The target is a cyanophycin synthase-like N-terminal domain-containing protein from unclassified Armatimonadota.

Target sequence: MVGKLKVVEILFCSSNRVKLVIEMPDPNCYSTKHAPHIPKLLFKLFPHLARHRCENDSGLSFRKECRSTEIPHLFEHLIIELQGQAQRSGVLKGETQWNWRVDPKGRFHVYVDYQNEILVLGAIRVAEQIIQALDNRGIEHIDVAAEIEQLRKLVEIGSHLQNLSPNAREHQEKPCKEANLRPVGA

Starting nanobody, numbered sequentially along the chain: QVQLVESGGGLVQAGGSLRLSCAASERISDFAAMGWFRQAPGKEREFVAAITMSPDKTDYADSVKGRFTISRDNNKNTISLQMNSLKPEDTAVYYCAAQDIGRGLRREEYYDHWGQGTQVTVSS

This is the structural model for those sequences.
Amino acid sequence: MVGKLKVVEILFCSSNRVKLVIEMPDPNCYSTKHAPHIPKLLFKLFPHLARHRCENDSGLSFRKECRSTEIPHLFEHLIIELQGQAQRSGVLKGETQWNWRVDPKGRFHVYVDYQNEILVLGAIRVAEQIIQALDNRGIEHIDVAAEIEQLRKLVEIGSHLQNLSPNAREHQEKPCKEANLRPVGA
Amino acid sequence: QVQLVESGGGLVQAGGSLRLSCAASERISDFAAMGWFRQAPGKEREFVAAITMSPDKTDYADSVKGRFTISRDNNKNTISLQMNSLKPEDTAVYYCAAQDIGRGLRREEYYDHWGQGTQVTVSS
Repeated sequence: MVGKLKVVEILFCSSNRVKLVIEMPDPNCYSTKHAPHIPKLLFKLFPHLARHRCENDSGLSFRKECRSTEIPHLFEHLIIELQGQAQRSGVLKGETQWNWRVDPKGRFHVYVDYQNEILVLGAIRVAEQIIQALDNRGIEHIDVAAEIEQLRKLVEIGSHLQNLSPNAREHQEKPCKEANLRPVGA
Repeated sequence: QVQLVESGGGLVQAGGSLRLSCAASERISDFAAMGWFRQAPGKEREFVAAITMSPDKTDYADSVKGRFTISRDNNKNTISLQMNSLKPEDTAVYYCAAQDIGRGLRREEYYDHWGQGTQVTVSS
């Protein structure tokens, strides 16, 4: 198995959050420490990504965090950035977790806020393509501006579908299984 | 049940060095991260240093950067904290901790398993 990030499951949760199950088969590829070209090229493509704030309590800019962080963590922030490029939004948050006492090594859980289900699905697909292209040195085959424009069109399509078929959204989302979270105010 | 046992504490003069060690009852490679916290008398417990198990990533509190080094030894099933240029304000009980779920490294609530602590006293 090559050391590539793969999204193997997507679960929509309550509170407008999506959970991604990620597999990375090669332990030598988990970290930006072993693939420093990936964040370097991403920050050229998305300068605003480098200024994201990490919710992991270190206080570092995302540029500094990416000197040594998990590739799925970089993926999380890219999905957030792509959504922001396509649709004006408030603060979108995310979190990357793993538990290899329970899950196989190389399995990660990525949580990302969304405002638009069709947009976040598009953003996930584009983010996966970008990460894979950077790892393979194939980024020149991706027109990033065109991909962002397609994401903007997905926002428009989602709006129109809601207006045409309000009852079509009666399916309830599956609840996510929450990670070890503390109560607010504790 | 996971057990963590610290050793290497003691009394040392300012400017001196100590090396703390923490032995785990389970393979340390199975945790997401391990780290060190400390608590001085009358103060809240505070983050000192941590290391993730795979991939390698270290983080240090600002007050100890450049003086302390965290390391791990998978063969001995231990983590260590090399403490150089010790100051009286480093005086505290030092706790080893381990994290089941990988996430942030600095908050004590992210750590599920704790040792009993070892005293470090730095005299002026």

Every structure here was computed, and every effect comes from comparing predicted interfaces rather than from measurement.

## Mutant 1: Arg103Val

Changing Arg103 in the nanobody's CDR3 to valine sharply decreased predicted affinity. The arginine had formed a salt bridge with Glu95, on a strand of the target, and the mutant could not be placed with confidence. Valine is short and uncharged, so it probably had nothing to offer that carboxylate. The starting design remained the incumbent, the best design so far.

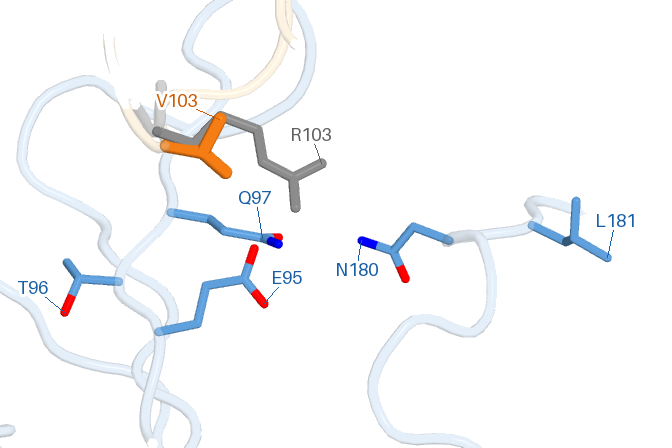
Arg103Val near target Glu95, Thr96 and Gln97, with the old side chain in gray, the new one in orange and target residues in blue. Each close-up shows one of several predicted models, with close polar atoms joined by dashes; the text follows the consensus of the predictions, so the two can differ.

## Mutant 2: Leu105Ser

Predicted affinity fell steeply with Leu105Ser, also in CDR3. The leucine had only grazed target Asn56 and Asp57, yet without it no reliable binding mode emerged. Such light contacts do not explain the loss, though leucine may have helped hold its own loop in shape.

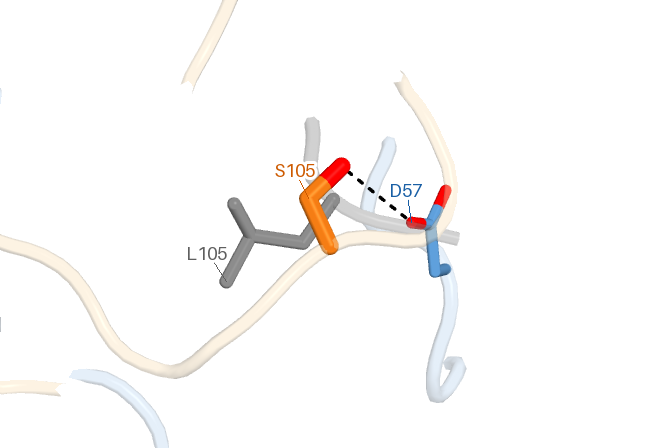
Leu105Ser beside target Asp57.

## Mutant 3: Asp59Tyr

The CDR2 change Asp59Tyr decreased predicted affinity. The aspartate had sat at the fringe of the interface, just brushing target Ser58. Tyrosine replaced a small charged group with a large ring, but the mutant's position on the target was uncertain and the cause remained unclear.

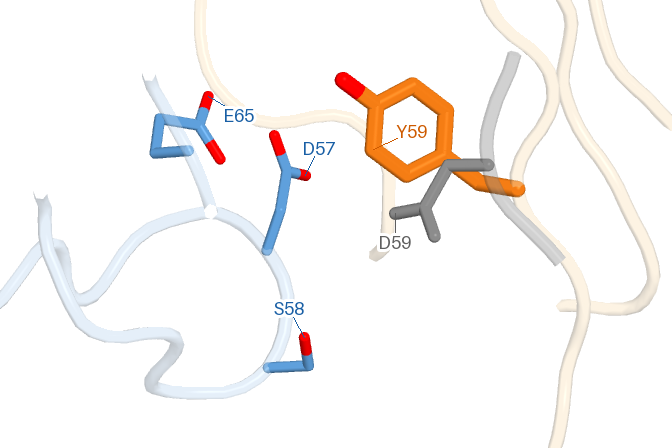
Asp59Tyr with target Asp57, Ser58 and Glu65.

## Mutant 4: Ala32Ser/Arg103Val

Combining Ala32Ser in CDR1 with Arg103Val in CDR3 brought a large decrease in predicted affinity and left no dependable model of the complex. The alanine had rested against target Trp98, while the arginine had paired with Glu95. Since Arg103Val was very damaging alone, this mutant revealed little about serine at position 32.

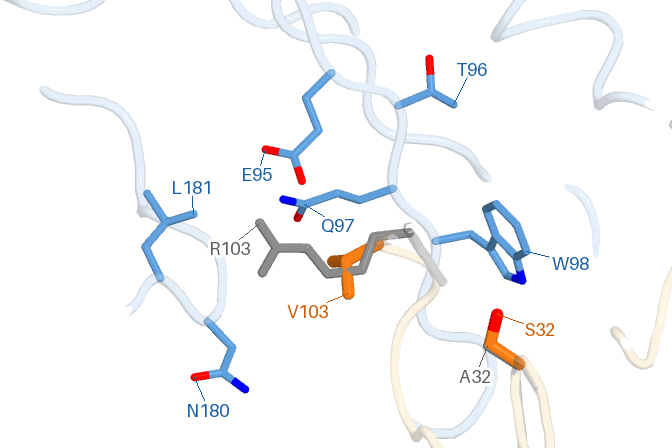
Ala32Ser/Arg103Val laid onto the earlier design's pose, with target Glu95, Gln97 and Trp98.

## Mutant 5: Gly102Leu

With leucine replacing Gly102 in CDR3, predicted affinity dropped sharply. The glycine's backbone had hydrogen-bonded to the backbone of target Trp98, and the mutant had no convincing placement. Such a bond requires two main chains to come close, which a bulky, branched side chain may have prevented.

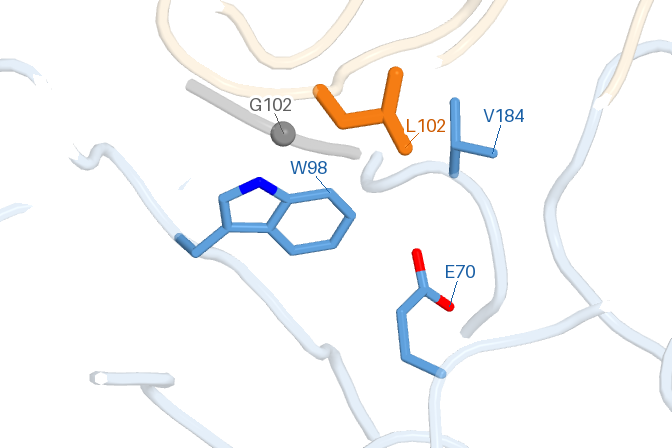
Gly102Leu with target Glu70, Trp98 and Val184.

## Mutant 6: Arg106Asn

Arg106Asn, further along CDR3, left predicted affinity essentially unchanged. The arginine had lain against Asp57 and Ser58 in a target loop, whereas the shorter asparagine only skimmed Asn56. That packing apparently contributed little. With nothing gained, the incumbent kept its arginine.

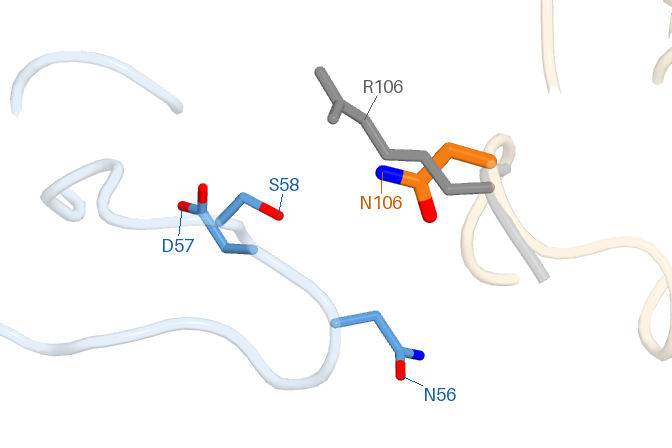
Arg106Asn beside target Asn56, Asp57 and Ser58.

## Mutant 7: Arg103Tyr

Tyrosine at CDR3 position 103 greatly decreased predicted affinity. It has more reach than valine and can donate a hydrogen bond, but it cannot reproduce arginine's salt bridge with target Glu95. Again the nanobody found no well-defined position, suggesting that bulk was a poor substitute for a flexible, positively charged side chain.

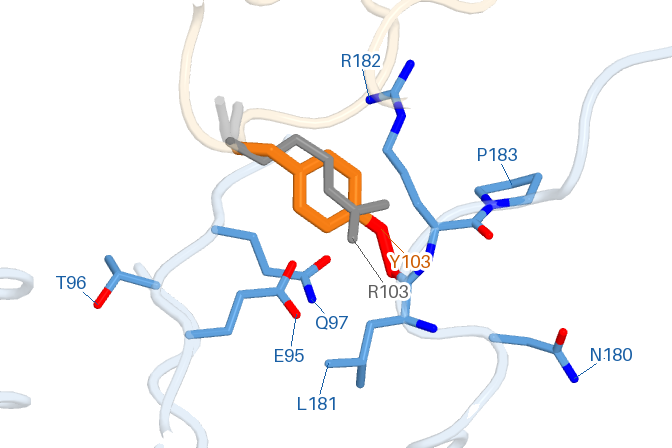
Arg103Tyr with target Glu95, Thr96, Gln97 and Asn180.

## Mutant 8: Ile101Thr

Predicted affinity increased with the CDR3 change Ile101Thr. Isoleucine had packed against target Gln97, Asn99 and Asn180, all of which carry polar amides. Threonine kept the packing on Gln97, gave up Asn180 and formed a hydrogen bond to Asn99. It is branched like isoleucine but bears a hydroxyl, which probably suited these polar neighbors better. This mutant became the incumbent.

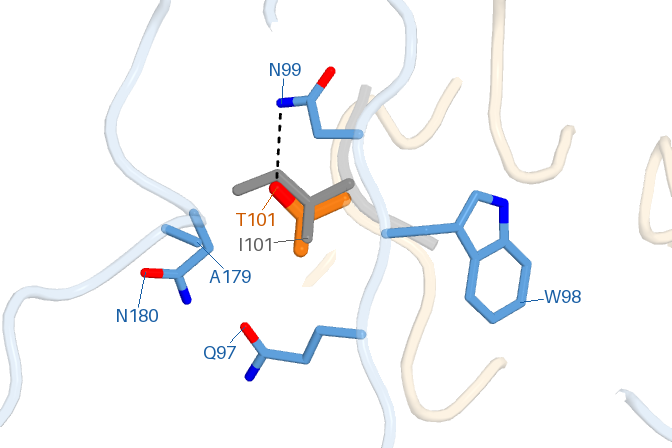
Ile101Thr among target Gln97, Asn99 and Asn180.

## Mutant 9: Ala32Phe

On the new incumbent, Ala32Phe in CDR1 caused a steep decrease in predicted affinity. Alanine's methyl group had packed against target Trp98. Although aromatic rings often pair well, the phenylalanine mutant could not be positioned reliably, perhaps because a space that fitted a methyl had no room for a ring.

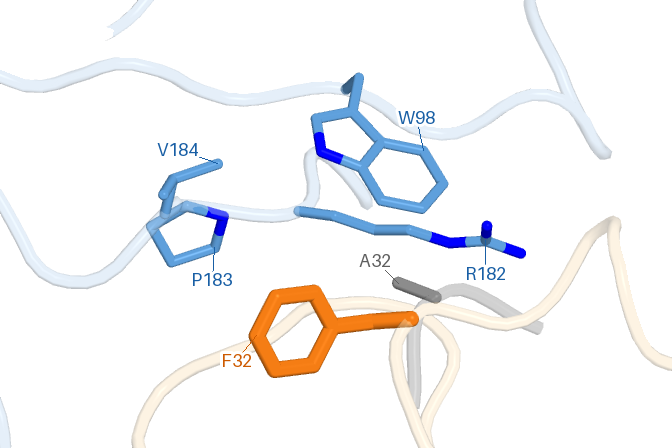
Ala32Phe with target Trp98, Pro183 and Val184.

## Mutant 10: Arg103Tyr

Arg103Tyr in CDR3, now alongside Thr101, again lowered predicted affinity by a wide margin. The change removed the charged partner of target Glu95, and no trustworthy arrangement of the complex emerged. The improvement two residues away evidently could not compensate.

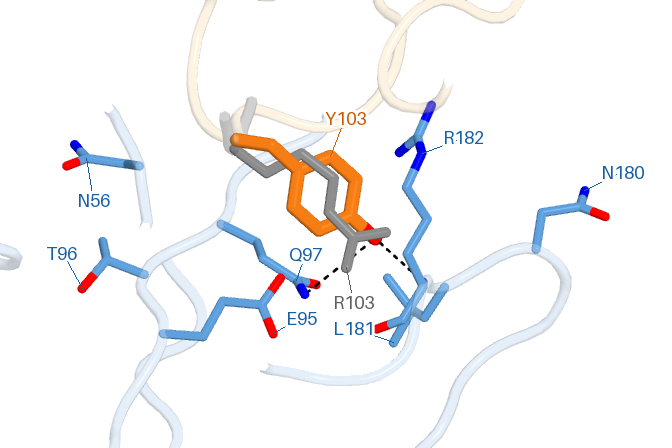
Arg103Tyr near target Asn56, Glu95 and Gln97.

## Mutant 11: Arg103Val

A large decrease in predicted affinity also followed Arg103Val in the Thr101 background. Valine could not replace the CDR3 salt bridge to target Glu95, and the binding mode was once more unresolved. Two quite different uncharged residues had now fared badly in both backgrounds, pointing to something particular to arginine, plausibly its charge and reach.

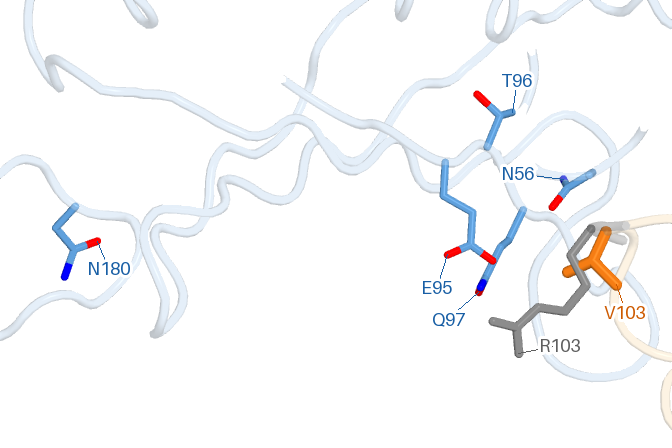
Arg103Val near target Glu95, Gln97 and Asn180.

## Mutant 12: Glu26Gly/Thr101Asn

Together, Glu26Gly in CDR1 and Thr101Asn in CDR3 sharply decreased predicted affinity. The glutamate had made a salt bridge with the target's Arg101, while the nanobody's Thr101 had packed on Gln97 and hydrogen-bonded to Asn99. Glycine removes the charge and loosens the backbone, and asparagine is polar but shaped differently from threonine. The mutant had no credible placement, and either change, or both, could have been responsible.

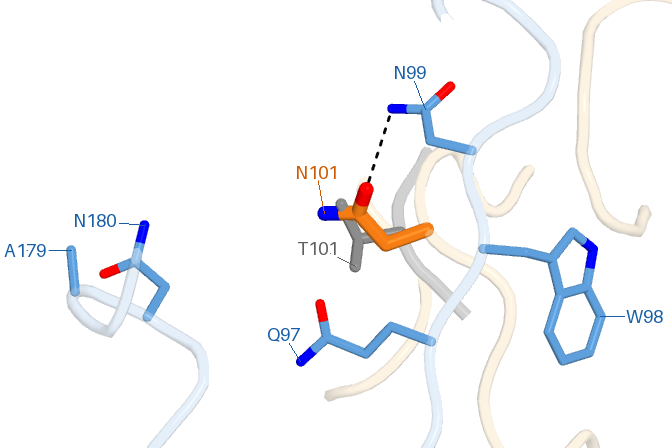
Thr101Asn with target Gln97, Asn99 and Asn180.

## Mutant 13: Asp59Tyr/Gly102Ser

Predicted affinity held about level when Asp59Tyr in CDR2 was paired with Gly102Ser in CDR3. The aspartate had made no consistent target contact in this incumbent, whereas tyrosine packed on target Asp57. Serine preserved glycine's main-chain hydrogen bond with target Trp98, added its own bond to that backbone and packed against the residue.

The nanobody also shifted. Its Ser54 settled against target Trp98 and Trp100, and its Leu105 gained a backbone hydrogen bond to target Asp57, but Arg103 lost its salt bridge with target Glu95. The gains and the loss may have offset each other, so that bridge was not essential in every arrangement. Neither change was carried forward.

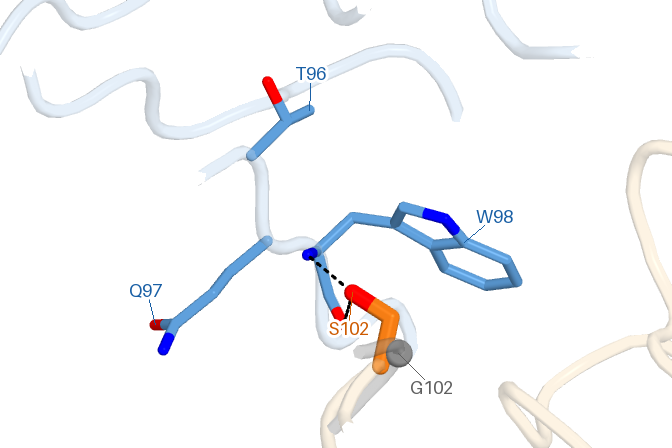
Gly102Ser beside target Thr96, Gln97 and Trp98.

## Mutant 14: Arg106Val

Arg106Val in CDR3 made no appreciable difference to predicted affinity. In this incumbent the arginine had packed on target Ser58 and hydrogen-bonded to it, while valine made only glancing contact with Asn56, Asp57 and Ser58. With both a polar and a nonpolar replacement tolerated, position 106 seemed to bear little of the load. The incumbent stayed as it was.

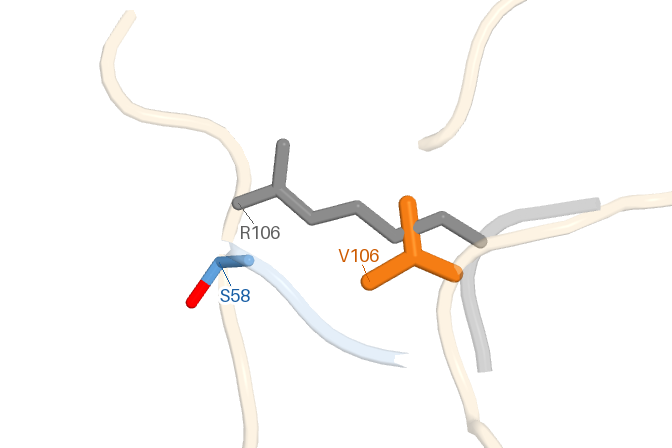
Arg106Val next to target Ser58.

## Mutant 15: Phe31Leu/Asp100Leu

Phe31Leu in CDR1 and Asp100Leu in CDR3 jointly increased predicted affinity. Both original residues had packed on Arg101 in a target loop, and the aspartate had also formed a salt bridge with it. Afterward, Leu31 hardly reached that arginine, while Leu100 still packed against it without the charge pairing.

Arginine's hydrocarbon stem can accept a nonpolar neighbor, and an aspartate is costly to strip of water, so the trade may have been favorable. Neither change was tested alone, however, so the credit could not be divided. The double mutant became the incumbent.

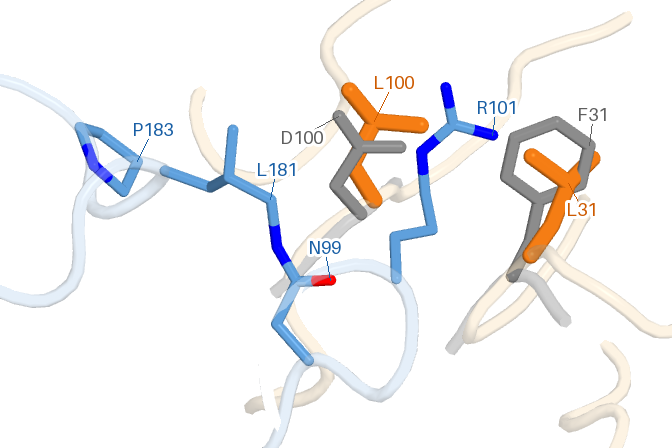
Phe31Leu/Asp100Leu with target Asn99, Arg101, Leu181 and Pro183.

## Mutant 16: Pro55Ile

Replacing Pro55 in CDR2 with isoleucine increased predicted affinity. Proline had packed against the target's helical Tyr30 and loop residues Ser31 and Glu70. Isoleucine kept those contacts and reached Thr69 as well. Next door, the nanobody's Ser54 gained a hydrogen bond to target Glu70 and packed on Trp98 and Trp100, while its Lys57 lost a salt bridge to Glu70. A larger nonpolar side chain and a backbone freed from proline's ring may have let CDR2 sit more snugly. The change was kept.

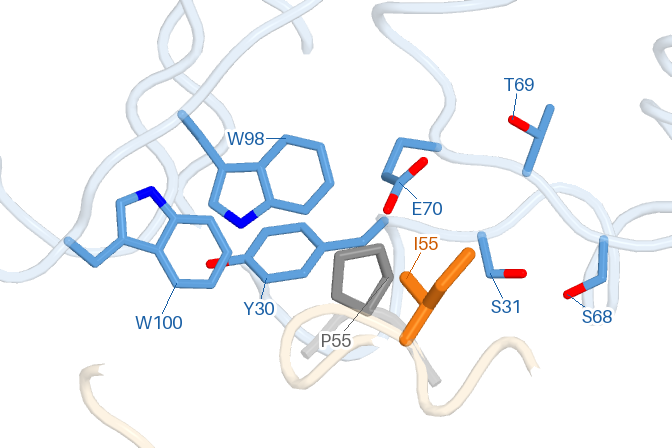
Pro55Ile with target Tyr30, Ser31, Thr69 and Glu70.

## The resulting design

The best design overall carried Phe31Leu/Pro55Ile/Asp100Leu/Ile101Thr. Its interface was modelled with confidence, and its predicted affinity was far higher than that of the starting nanobody.

Final sequence: QVQLVESGGGLVQAGGSLRLSCAASERISDLAAMGWFRQAPGKEREFVAAITMSIDKTDYADSVKGRFTISRDNNKNTISLQMNSLKPEDTAVYYCAAQLTGRGLRREEYYDHWGQGTQVTVSS

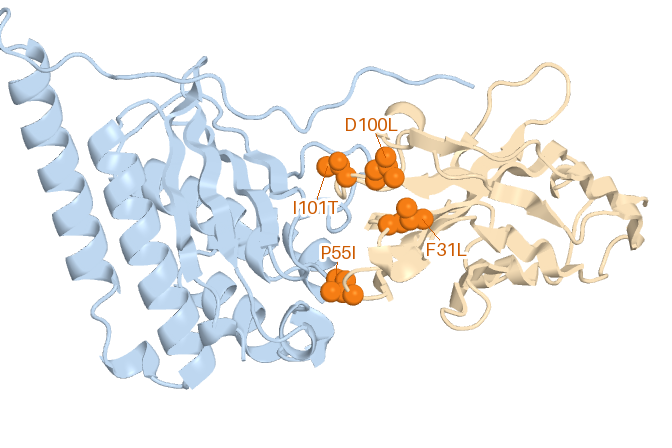
The whole final complex, with the target in pale blue, the nanobody in pale orange and side chains that differ from the start as orange spheres.

## What this target wants from a binder

The predictions favored a CDR3 fitted closely to the target's stretch from Glu95 to Arg101. On the nanobody, that meant arginine at 103 facing Glu95, glycine at 102 for the backbone bond to Trp98, and threonine at 101 to pack on Gln97 and hydrogen-bond to Asn99. Leucine at 100 against target Arg101 was favored in combination with leucine at 31.

Around that core, the models preferred isoleucine at nanobody position 55, against target Tyr30, Ser31, Thr69 and Glu70, and a small alanine at 32, against Trp98. The final interface also used the nanobody's Ser54 to contact target Glu70, Trp98 and Trp100, with salt bridges from Glu26 to target Arg101 and from Lys57 to target Glu65. The individual worth of those three nanobody residues was never isolated.

The predictions argued against valine or tyrosine at 103, bulky residues at 32 or 102, serine in place of Leu105, and the Glu26Gly/Thr101Asn pair. Tyrosine at 59 was unfavorable alone and merely neutral alongside Ser102 in a later background. Position 106 looked the most forgiving, accepting asparagine or valine with little change in predicted affinity.